A protein surface that mixes hydrocarbon with charge poses a double problem. Its apolar side chains are best covered closely, while its charged groups need polar partners to replace the water they lose. The site considered here, on a putative Se/S carrier protein-like domain-containing protein from Actinomycetota, is such a surface, built from strands, loops and helix. The binder is an antibody Fv.

Target sequence: MLGEAGGPTLGVIVFHTTSAAIKADKVLRQTSFATKLVPTPRHLSSDCGLAIRFNWIDKDGVAATLAAQSVEISAIHPLAPKR

Starting design: VH: QVQLQESGPGLVKPSETLSLTCTVSGGSISDDGYEWGWIRQPPGKGLEWIGSIDAFEYTLYNPSLKSRVTISVDTSKNQFSLKMNSMTAADTAVYYCARLDMGVYGGSSSSVIYYFDYWGQGTLVTVSS VL: QSALTQPPSVSGAPGQRVAISCTGSSANIGLGHSVHWYQQLPRTAPKLLIYGGSKRPSGVPDRFSGSQSGTSASLVITGLQPEDEADYFCQSYDSSSKEDVFGTGTKVTVL

Backbone model:
Amino acid sequence: MLGEAGGPTLGVIVFHTTSAAIKADKVLRQTSFATKLVPTPRHLSSDCGLAIRFNWIDKDGVAATLAAQSVEISAIHPLAPKR
Amino acid sequence: QVQLQESGPGLVKPSETLSLTCTVSGGSISDDGYEWGWIRQPPGKGLEWIGSIDAFEYTLYNPSLKSRVTISVDTSKNQFSLKMNSMTAADTAVYYCARLDMGVYGGSSSSVIYYFDYWGQGTLVTVSS
Amino acid sequence: QSALTQPPSVSGAPGQRVAISCTGSSANIGLGHSVHWYQQLPRTAPKLLIYGGSKRPSGVPDRFSGSQSGTSASLVITGLQPEDEADYFCQSYDSSSKEDVFGTGTKVTVL
């Protein structure tokens, strides 16, 4: 029943290095997932100023794809209006 | 071309709340490539960043003002707003809204750039006792 | 609270070169965050002059140039013109406080 809680529609992946973020972008561009390389949202703590925005429904698929290509990530965060 | 315009009262009584609105035209406040900020300038003095809001409504605030500042967005009107509680004479200033552009340059942790590319004309707010 | 330090004023005759320094810390310029510059003509809003350390927006003459190194940045105006008489502010991002930080401002006077 997680979807009934009004969960997020978007998420962001943050990285330890710029090179990891760029590799993630290249890897994900080969898939059908809608993703975008964006500046890391400034409210998040991150070692790197680059992040990947993705649709939350794709979270497991995006995470699995990056893991299969040995792309190291720091964290995955939901993006939703604070209200 | 993007244009920003401040609106709101020019006079506020001490201890009351300032409420300003910035109307954005020629662009969308929902564009996640930008943030939207408030900056003030006391007469004859420098610029002070108040805070900013992004397309997901996450905010950053000047730590010295955070306890009394709220920035919000109304996407249906393509506007963002500033509320500042407990106004004093020290808060008399010209208040500007501005668009914060974000981009990526270089390969280090400093690769993200945050700069104000479009500014409103400013509105003077006087706090009169 | 946090501010980048600039000289209060600089002056030059028409045609001369002036330089404006902007000094930060290891949490902002020293961490490699780019420095941006704004020109504020009398009684007007600030206008973007230099971004990303050295890039000029369309319409800004090439006599304005920016550079940065270490914890400091510099704006140079060559061929100084009467219309360059204005206040100039630098700006960067401070990672430790998560704030956009402006410089203290420099008044340029054309003699």
């Amino acid at each position: 029943m997680l979807g009934e809680a009004g969960g997020p529609t978007l998420g962001v992946i943050v990285f330890h290095t710029t090179s990891a973020a760029i590799k993630a972008d290249k890897v994900l561009r080969q898939t059908s997932f809608a993703t975008k390389l964006v500046p890391t949202p400034r409210h998040l703590s991150s070692d790197c100023g680059l992040a990947i925005r993705f649709n939350w429904i794709d979270k497991d698929g995006v995470a699995a794809t990056l893991a299969a290509q040995s792309v190291e990530i720091s964290a995955i965060h939901p993006l939703a209006p604070k209200r | 071309q993007v244009q920003l315009q401040e609106s709101g009262p020019g006079l506020v009584k001490p201890s009351e709340t300032l409420s300003l609105t910035c109307t954005v035209s020629g662009g969308s406040i929902s564009d996640d490539g930008y943030e939207w900020g408030w900056i003030r300038q006391p007469p004859g003095k420098g610029l002070e960043w108040i805070g900013s809001i992004d397309a997901f409504e996450y905010t950053l605030y000047n730590p010295s003002l955070k306890s009394r500042v709220t920035i919000s967005v109304d996407t249906s009107k393509n506007q963002f707003s500033l509320k500042m509680n407990s106004m004093t004479a020290a808060d008399t200033a010209v208040y500007y809204c501005a668009r914060l552009d974000m981009g990526v340059y270089g390969g280090s942790s400093s690769s993200v750039i945050y700069y104000f590319d479009y500014w409103g004309q400013g509105t003077l707010v006087t706090v009169s006792s | 609270q946090s501010a980048l330090t600039q000289p209060p004023s600089v002056s030059g005759a028409p045609g001369q070169r002036v330089a404006i320094s902007c000094t930060g810390s290891s949490a902002n310029i020293g961490l490699g965050h780019s420095v941006h510059w704004y020109q504020q003509l009398p009684r007007t809003a600030p206008k973007l002059l230099i971004y990303g350390g050295s890039k000029r927006p369309s319409g800004v003459p090439d006599r304005f140039s920016g550079s940065q190194s270490g914890t400091s940045a510099s704006l140079v105006i060559t061929g100084l013109q009467p219309e360059d008489e204005a206040d100039y502010f630098c700006q960067s991002y401070d990672s430790s406080s998560k704030e956009d930080v402006f410089g203290t401002g420099t008044k340029v006077t054309v003699l």

All structures and effects on binding come from a predictive model, and none has been measured. Numbering runs sequentially along each chain, with antibody residues labelled VH or VL. The starting design has no reliable bound pose, and it stands as the best design so far until a variant surpasses it.

## Variant 1: VH position 114

VH Tyr114 to Asp, in CDR-H3, is predicted to weaken binding to the target. A large aromatic ring gives way to a short carboxylate. Neither design docks convincingly, so the loss cannot be traced to a contact, and Tyr stays.

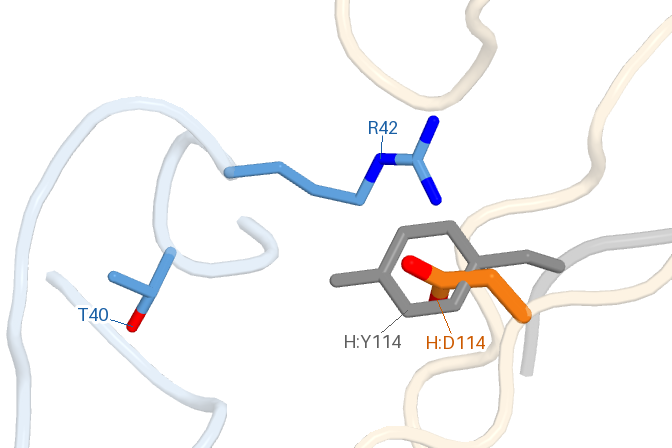
VH Tyr114 to Asp with target Thr40 and Arg42, showing the old side chain in gray, the new one in orange and the target residues in blue. Dashes in these pictures mark polar contacts in a single prediction; the text counts only contacts that most of the models share.

## Variant 2: VH positions 54 and 56

Given VH Asp54 to Gly and VH Phe56 to Leu, the variant is expected to fall short of the starting design. CDR-H2 loses both a charge and a ring. The pose remains uncertain and the two effects cannot be separated. Both mutations are dropped.

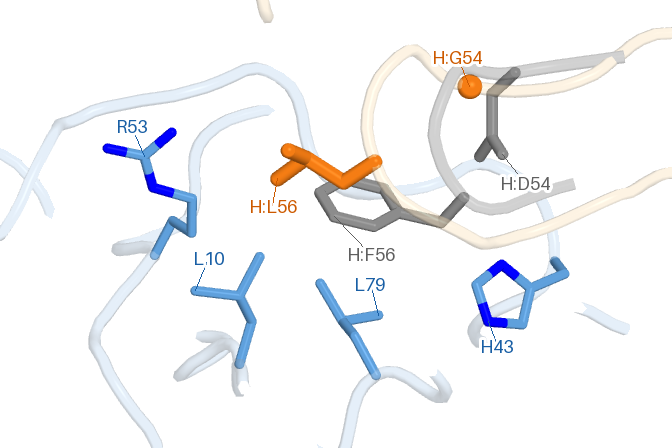
VH Asp54 to Gly and Phe56 to Leu with target Leu10, His43, Arg53 and Leu79.

## Variant 3: VH position 60

VH Leu60 to Glu makes predicted binding weaker. This CDR-H2 mutation replaces hydrocarbon with an acid, which is costly to bury without a well-placed partner. No dependable pose is available to test that explanation, and Leu is retained.

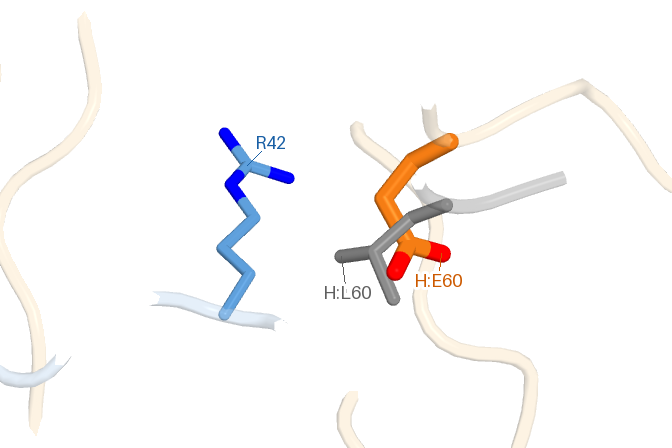
VH Leu60 to Glu with target Arg42.

## Variant 4: VH position 114 and VL position 98

With VH Tyr114 to His and VL Lys98 to Gln, binding would probably be compromised. The first puts a smaller ring in CDR-H3, and the second removes a positive charge from CDR-L3. Contacts are unresolved before and after, so neither can be singled out, and the pair is discarded.

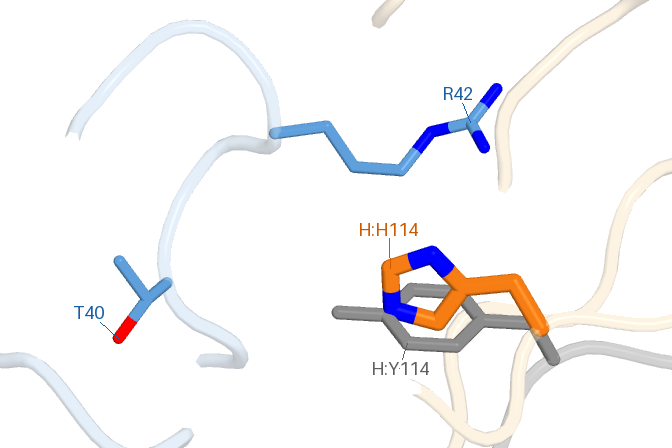
VH Tyr114 to His with target Thr40 and Arg42.

## Variant 5: VH position 56

Introducing VH Phe56 to Ser lowers the computed affinity. Because this mutation stands alone, it suggests that the large apolar side chain contributes something a small hydroxyl cannot, although there is still no trustworthy pose. Phe stays.

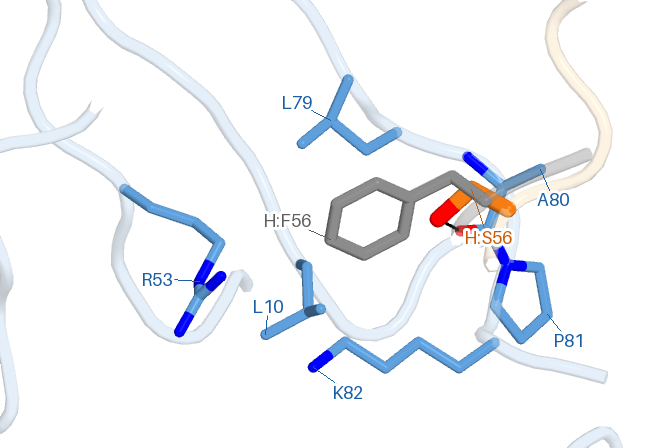
VH Phe56 to Ser with target Leu10, Arg53, Leu79, Ala80, Pro81 and Lys82.

## Variant 6: VH position 104

The mutation modelled here is VH Val104 to Leu, and it appears to leave binding essentially unaffected. Whereas Val had no assignable contacts, Leu at this CDR-H3 position rests against target Pro39 and Leu50. These strand residues are natural partners for an aliphatic side chain, but the contact brings no clear advantage, and Val is kept.

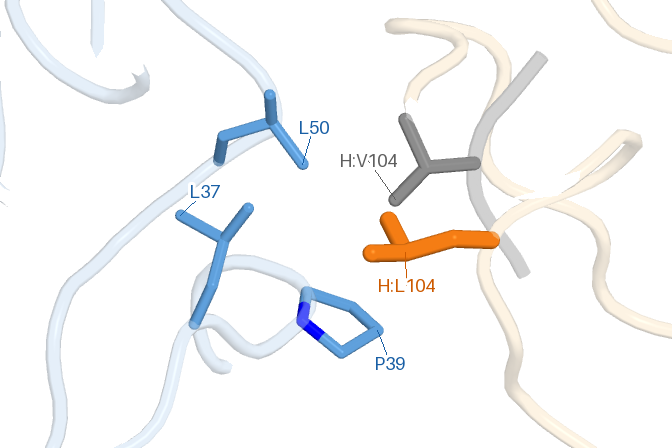
VH Val104 to Leu with target Leu37, Pro39 and Leu50.

## Variant 7: VH positions 35 and 107

VH Glu35 to Trp, together with VH Gly107 to Gln, weakens predicted binding. CDR-H1 exchanges an acid for a bulky indole, and CDR-H3 loses a flexible glycine. Without a settled pose the cause stays open, and neither mutation is kept.

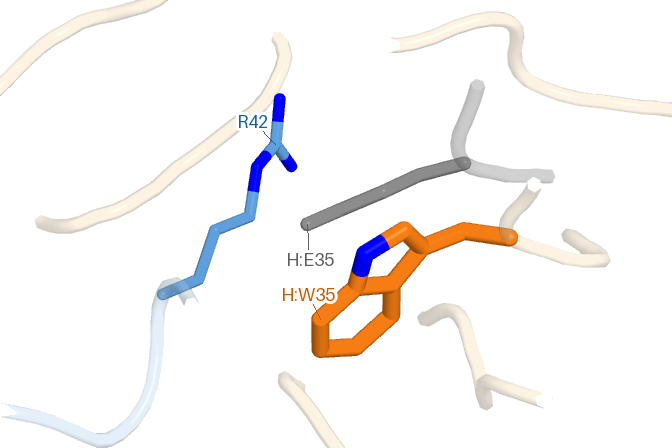
VH Glu35 to Trp with target Arg42.

## Variant 8: VH positions 32 and 104

Given VH Asp32 to Trp in CDR-H1 and VH Val104 to Trp in CDR-H3, the variant is expected to bind less well than the starting design. Two indoles offer much surface for burial, but they also demand room. No credible interface emerges to explain the result, and both are set aside.

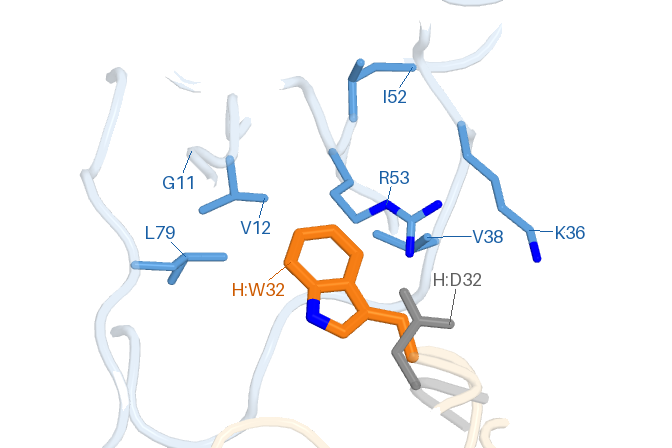
VH Asp32 to Trp with target Gly11, Val12, Lys36, Val38, Ile52, Arg53 and Leu79.

## Variant 9: VL position 33

VL His33 to Tyr, in CDR-L1, makes predicted binding far stronger. The Fv now adopts a defined pose, yet the new ring only grazes target Gly49. So slight a contact hardly explains the gain, and Tyr may instead help to position the neighbouring loops. This variant becomes the best design so far.

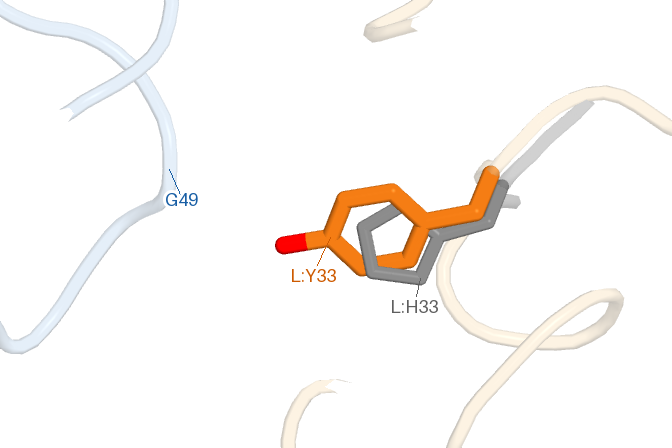
VL His33 to Tyr with target Gly49, the old binder overlaid on the new pose.

## Variant 10: VH position 112 and VL position 93

With VH Val112 to Thr in CDR-H3 and VL Tyr93 to Phe in CDR-L3, binding would probably be severely compromised. VH Val112 lies against target Pro39 and Leu50, whereas Thr makes no persistent contact. At VL position 93, either ring packs against target Arg42. Elsewhere, VH Phe56 parts from target Met1, VH Val104 from target Leu37, and VH Ser110 from target Leu50.

Thr resembles Val in shape but carries a hydroxyl in place of a methyl, plausibly a poor match for an apolar patch. The hydroxyl lost from VL Tyr93 may also matter, since neither mutation is tested alone. Both are dropped.

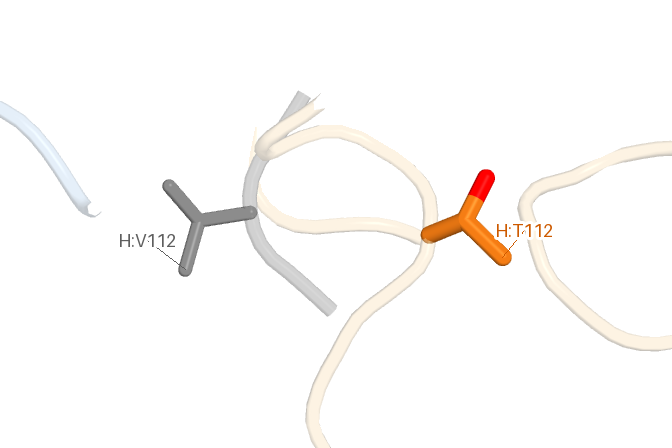
VH Val112 to Thr, the old binder overlaid on the new pose, with no target residue close enough to draw.

## Variant 11: VH position 58

Introducing VH Tyr58 to Phe greatly decreases the predicted affinity. In CDR-H2, Tyr nestles against target His43 and Lys82, and with Phe the defined pose disappears. Only a hydroxyl has been removed. It may suit these polar neighbours, although no specific hydrogen bond is identified. Tyr stays.

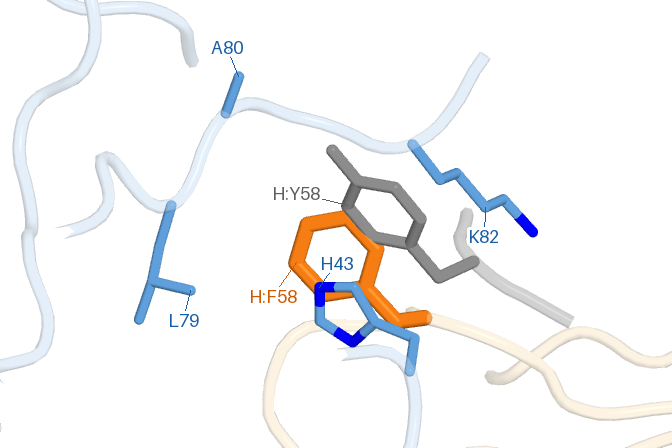
VH Tyr58 to Phe with target His43, Leu79, Ala80 and Lys82.

## Variant 12: VH position 115

Here the model considers VH Tyr115 to Asp, which appears to enhance binding. Neither residue at this CDR-H3 position holds a lasting contact with the target, and VH Ser110 even loses its contact with target Leu50. The contacts therefore do not explain the gain, which might reflect loop conformation or long-range attraction to the site's basic residues. Asp115 joins VL Tyr33 in the best design so far.

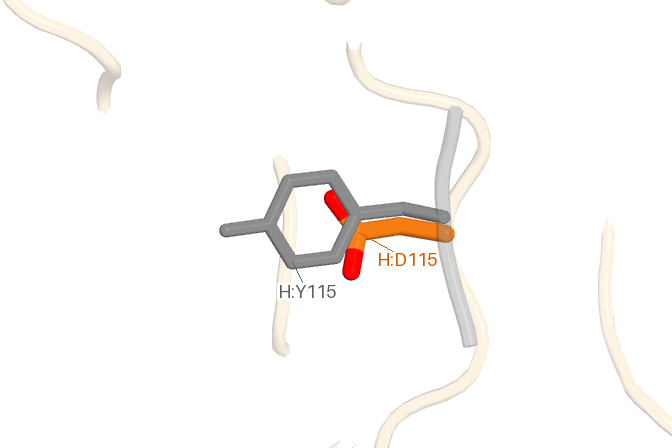
VH Tyr115 to Asp, with no target residue close enough to draw.

## Variant 13: VH position 58

VH Tyr58 to Phe, now in the presence of VH Asp115, is again predicted to weaken binding greatly. Tyr packs against target His43 and Lys82, and Phe once more leaves the complex without a reliable pose. The repeated result supports a role for the hydroxyl, and Tyr is retained.

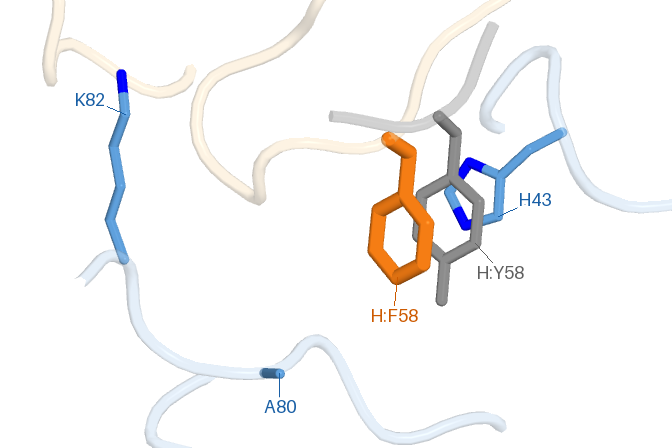
VH Tyr58 to Phe with target His43, Ala80 and Lys82.

## Variant 14: VH positions 56 and 58

Given VH Phe56 to Ile and VH Tyr58 to Gln, the variant is expected to fall short of the best design so far. Ile preserves the packing against target Leu79, Ala80 and Pro81, but the backbone-to-backbone hydrogen bond with target Lys82 is lost. Gln, like Tyr, lies against target His43 and Lys82.

Branching close to the backbone may let Ile disturb that hydrogen bond, while the polar tip of Gln may preserve a pose that Phe58 cannot. The loss cannot be divided between the two mutations, and neither is carried forward.

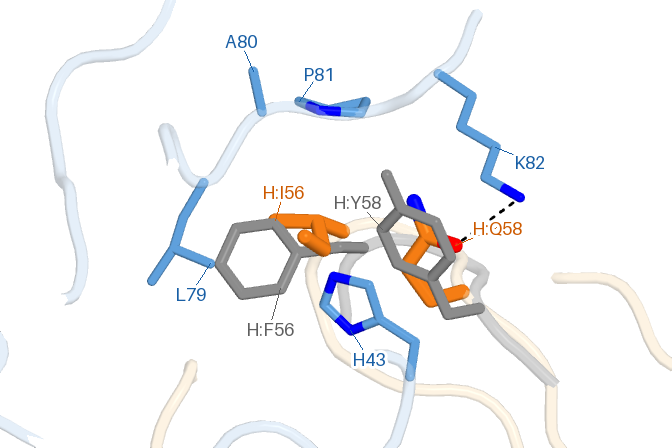
VH Phe56 to Ile and Tyr58 to Gln with target His43, Leu79, Ala80, Pro81 and Lys82.

## Variant 15: VH positions 52 and 106

VH Ser52 to Thr with VH Gly106 to Leu makes computed binding stronger. In CDR-H2, Ser only brushes target Arg42, whereas Thr forms a hydrogen bond with it, perhaps because the added methyl orients the hydroxyl. In CDR-H3, Gly has no stable contact, whereas Leu reaches target Ile22 on a helix and Leu37 on a strand, extending the apolar interface. Either or both could account for the gain, and both enter the best design so far.

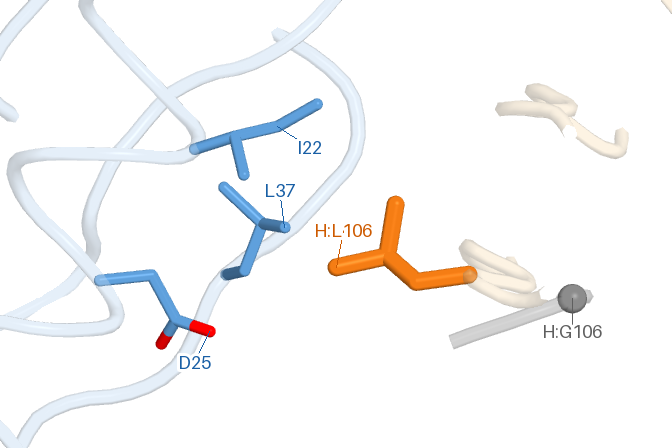
VH Gly106 to Leu with target Ile22, Asp25 and Leu37.

## Variant 16: VH position 105

With VH Tyr105 to Ser, binding would probably be almost untouched. Neither side chain engages the target consistently, so this CDR-H3 position seems tolerant despite lying between two contact residues. With no clear gain, Tyr stays.

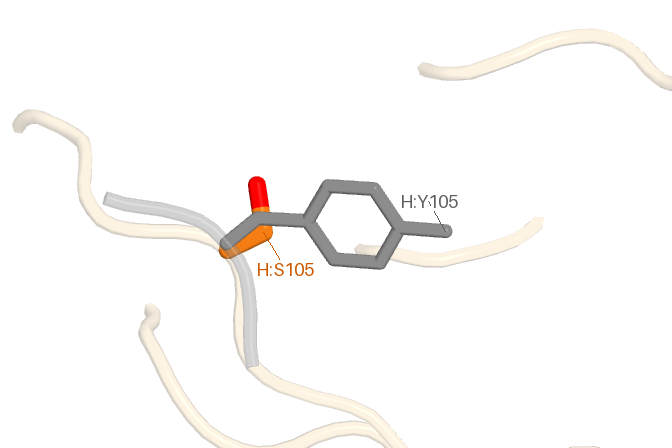
VH Tyr105 to Ser, with no target residue close enough to draw.

## The resulting design

Variant 15 is the best overall, carrying VL His33 to Tyr, VH Ser52 to Thr, VH Gly106 to Leu and VH Tyr115 to Asp. It is predicted to bind far better than the starting design, with moderate confidence in the modelled interface.

Final design: VH: QVQLQESGPGLVKPSETLSLTCTVSGGSISDDGYEWGWIRQPPGKGLEWIGTIDAFEYTLYNPSLKSRVTISVDTSKNQFSLKMNSMTAADTAVYYCARLDMGVYLGSSSSVIYDFDYWGQGTLVTVSS VL: QSALTQPPSVSGAPGQRVAISCTGSSANIGLGYSVHWYQQLPRTAPKLLIYGGSKRPSGVPDRFSGSQSGTSASLVITGLQPEDEADYFCQSYDSSSKEDVFGTGTKVTVL

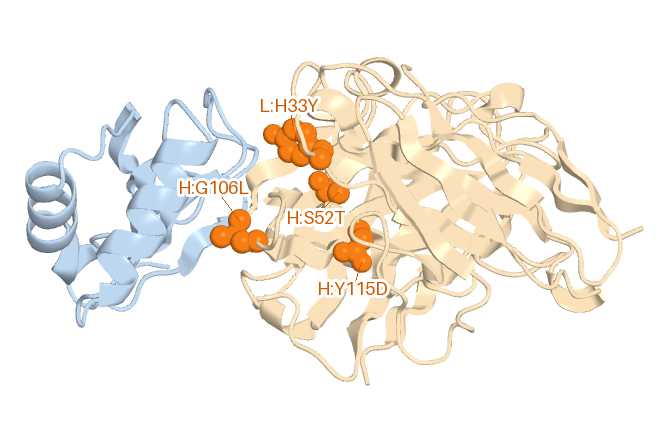
The whole final complex, with the target in pale blue, the binder in pale orange and the side chains that differ from the start as orange spheres.

## What the target asks of a binder

The predictions favor surrounding target Arg42 with complementary groups. VH Glu35 and VL Asp100 form salt bridges with it, VH Thr52 supplies a hydrogen bond, and VH Leu60, VH Tyr114 and VL Tyr93 pack against it. VL Lys98 hydrogen-bonds to its backbone, and VH Tyr114 to that of target Thr40. A separate acid, VH Asp32, pairs with target Arg53.

The apolar patch of target Ile22, Leu37, Val38, Pro39 and Leu50 is matched by medium-sized aliphatic side chains at VH positions 104, 106 and 112. In CDR-H2, the models favor VH Phe56, which covers target Met1, Leu79 and Ala80 and makes a backbone hydrogen bond with target Lys82, and VH Tyr58 beside target His43 and Lys82. They also favor VL Tyr33 and VH Asp115, for reasons that direct contacts leave unexplained.

The clearest change to avoid is removing the hydroxyl of VH Tyr58. Ser at VH position 56 and acids at VH positions 60 and 114 are also disfavored. On the less certain evidence of paired mutations, so are a polar residue at VH position 112 and Trp in place of the acids at VH positions 32 and 35.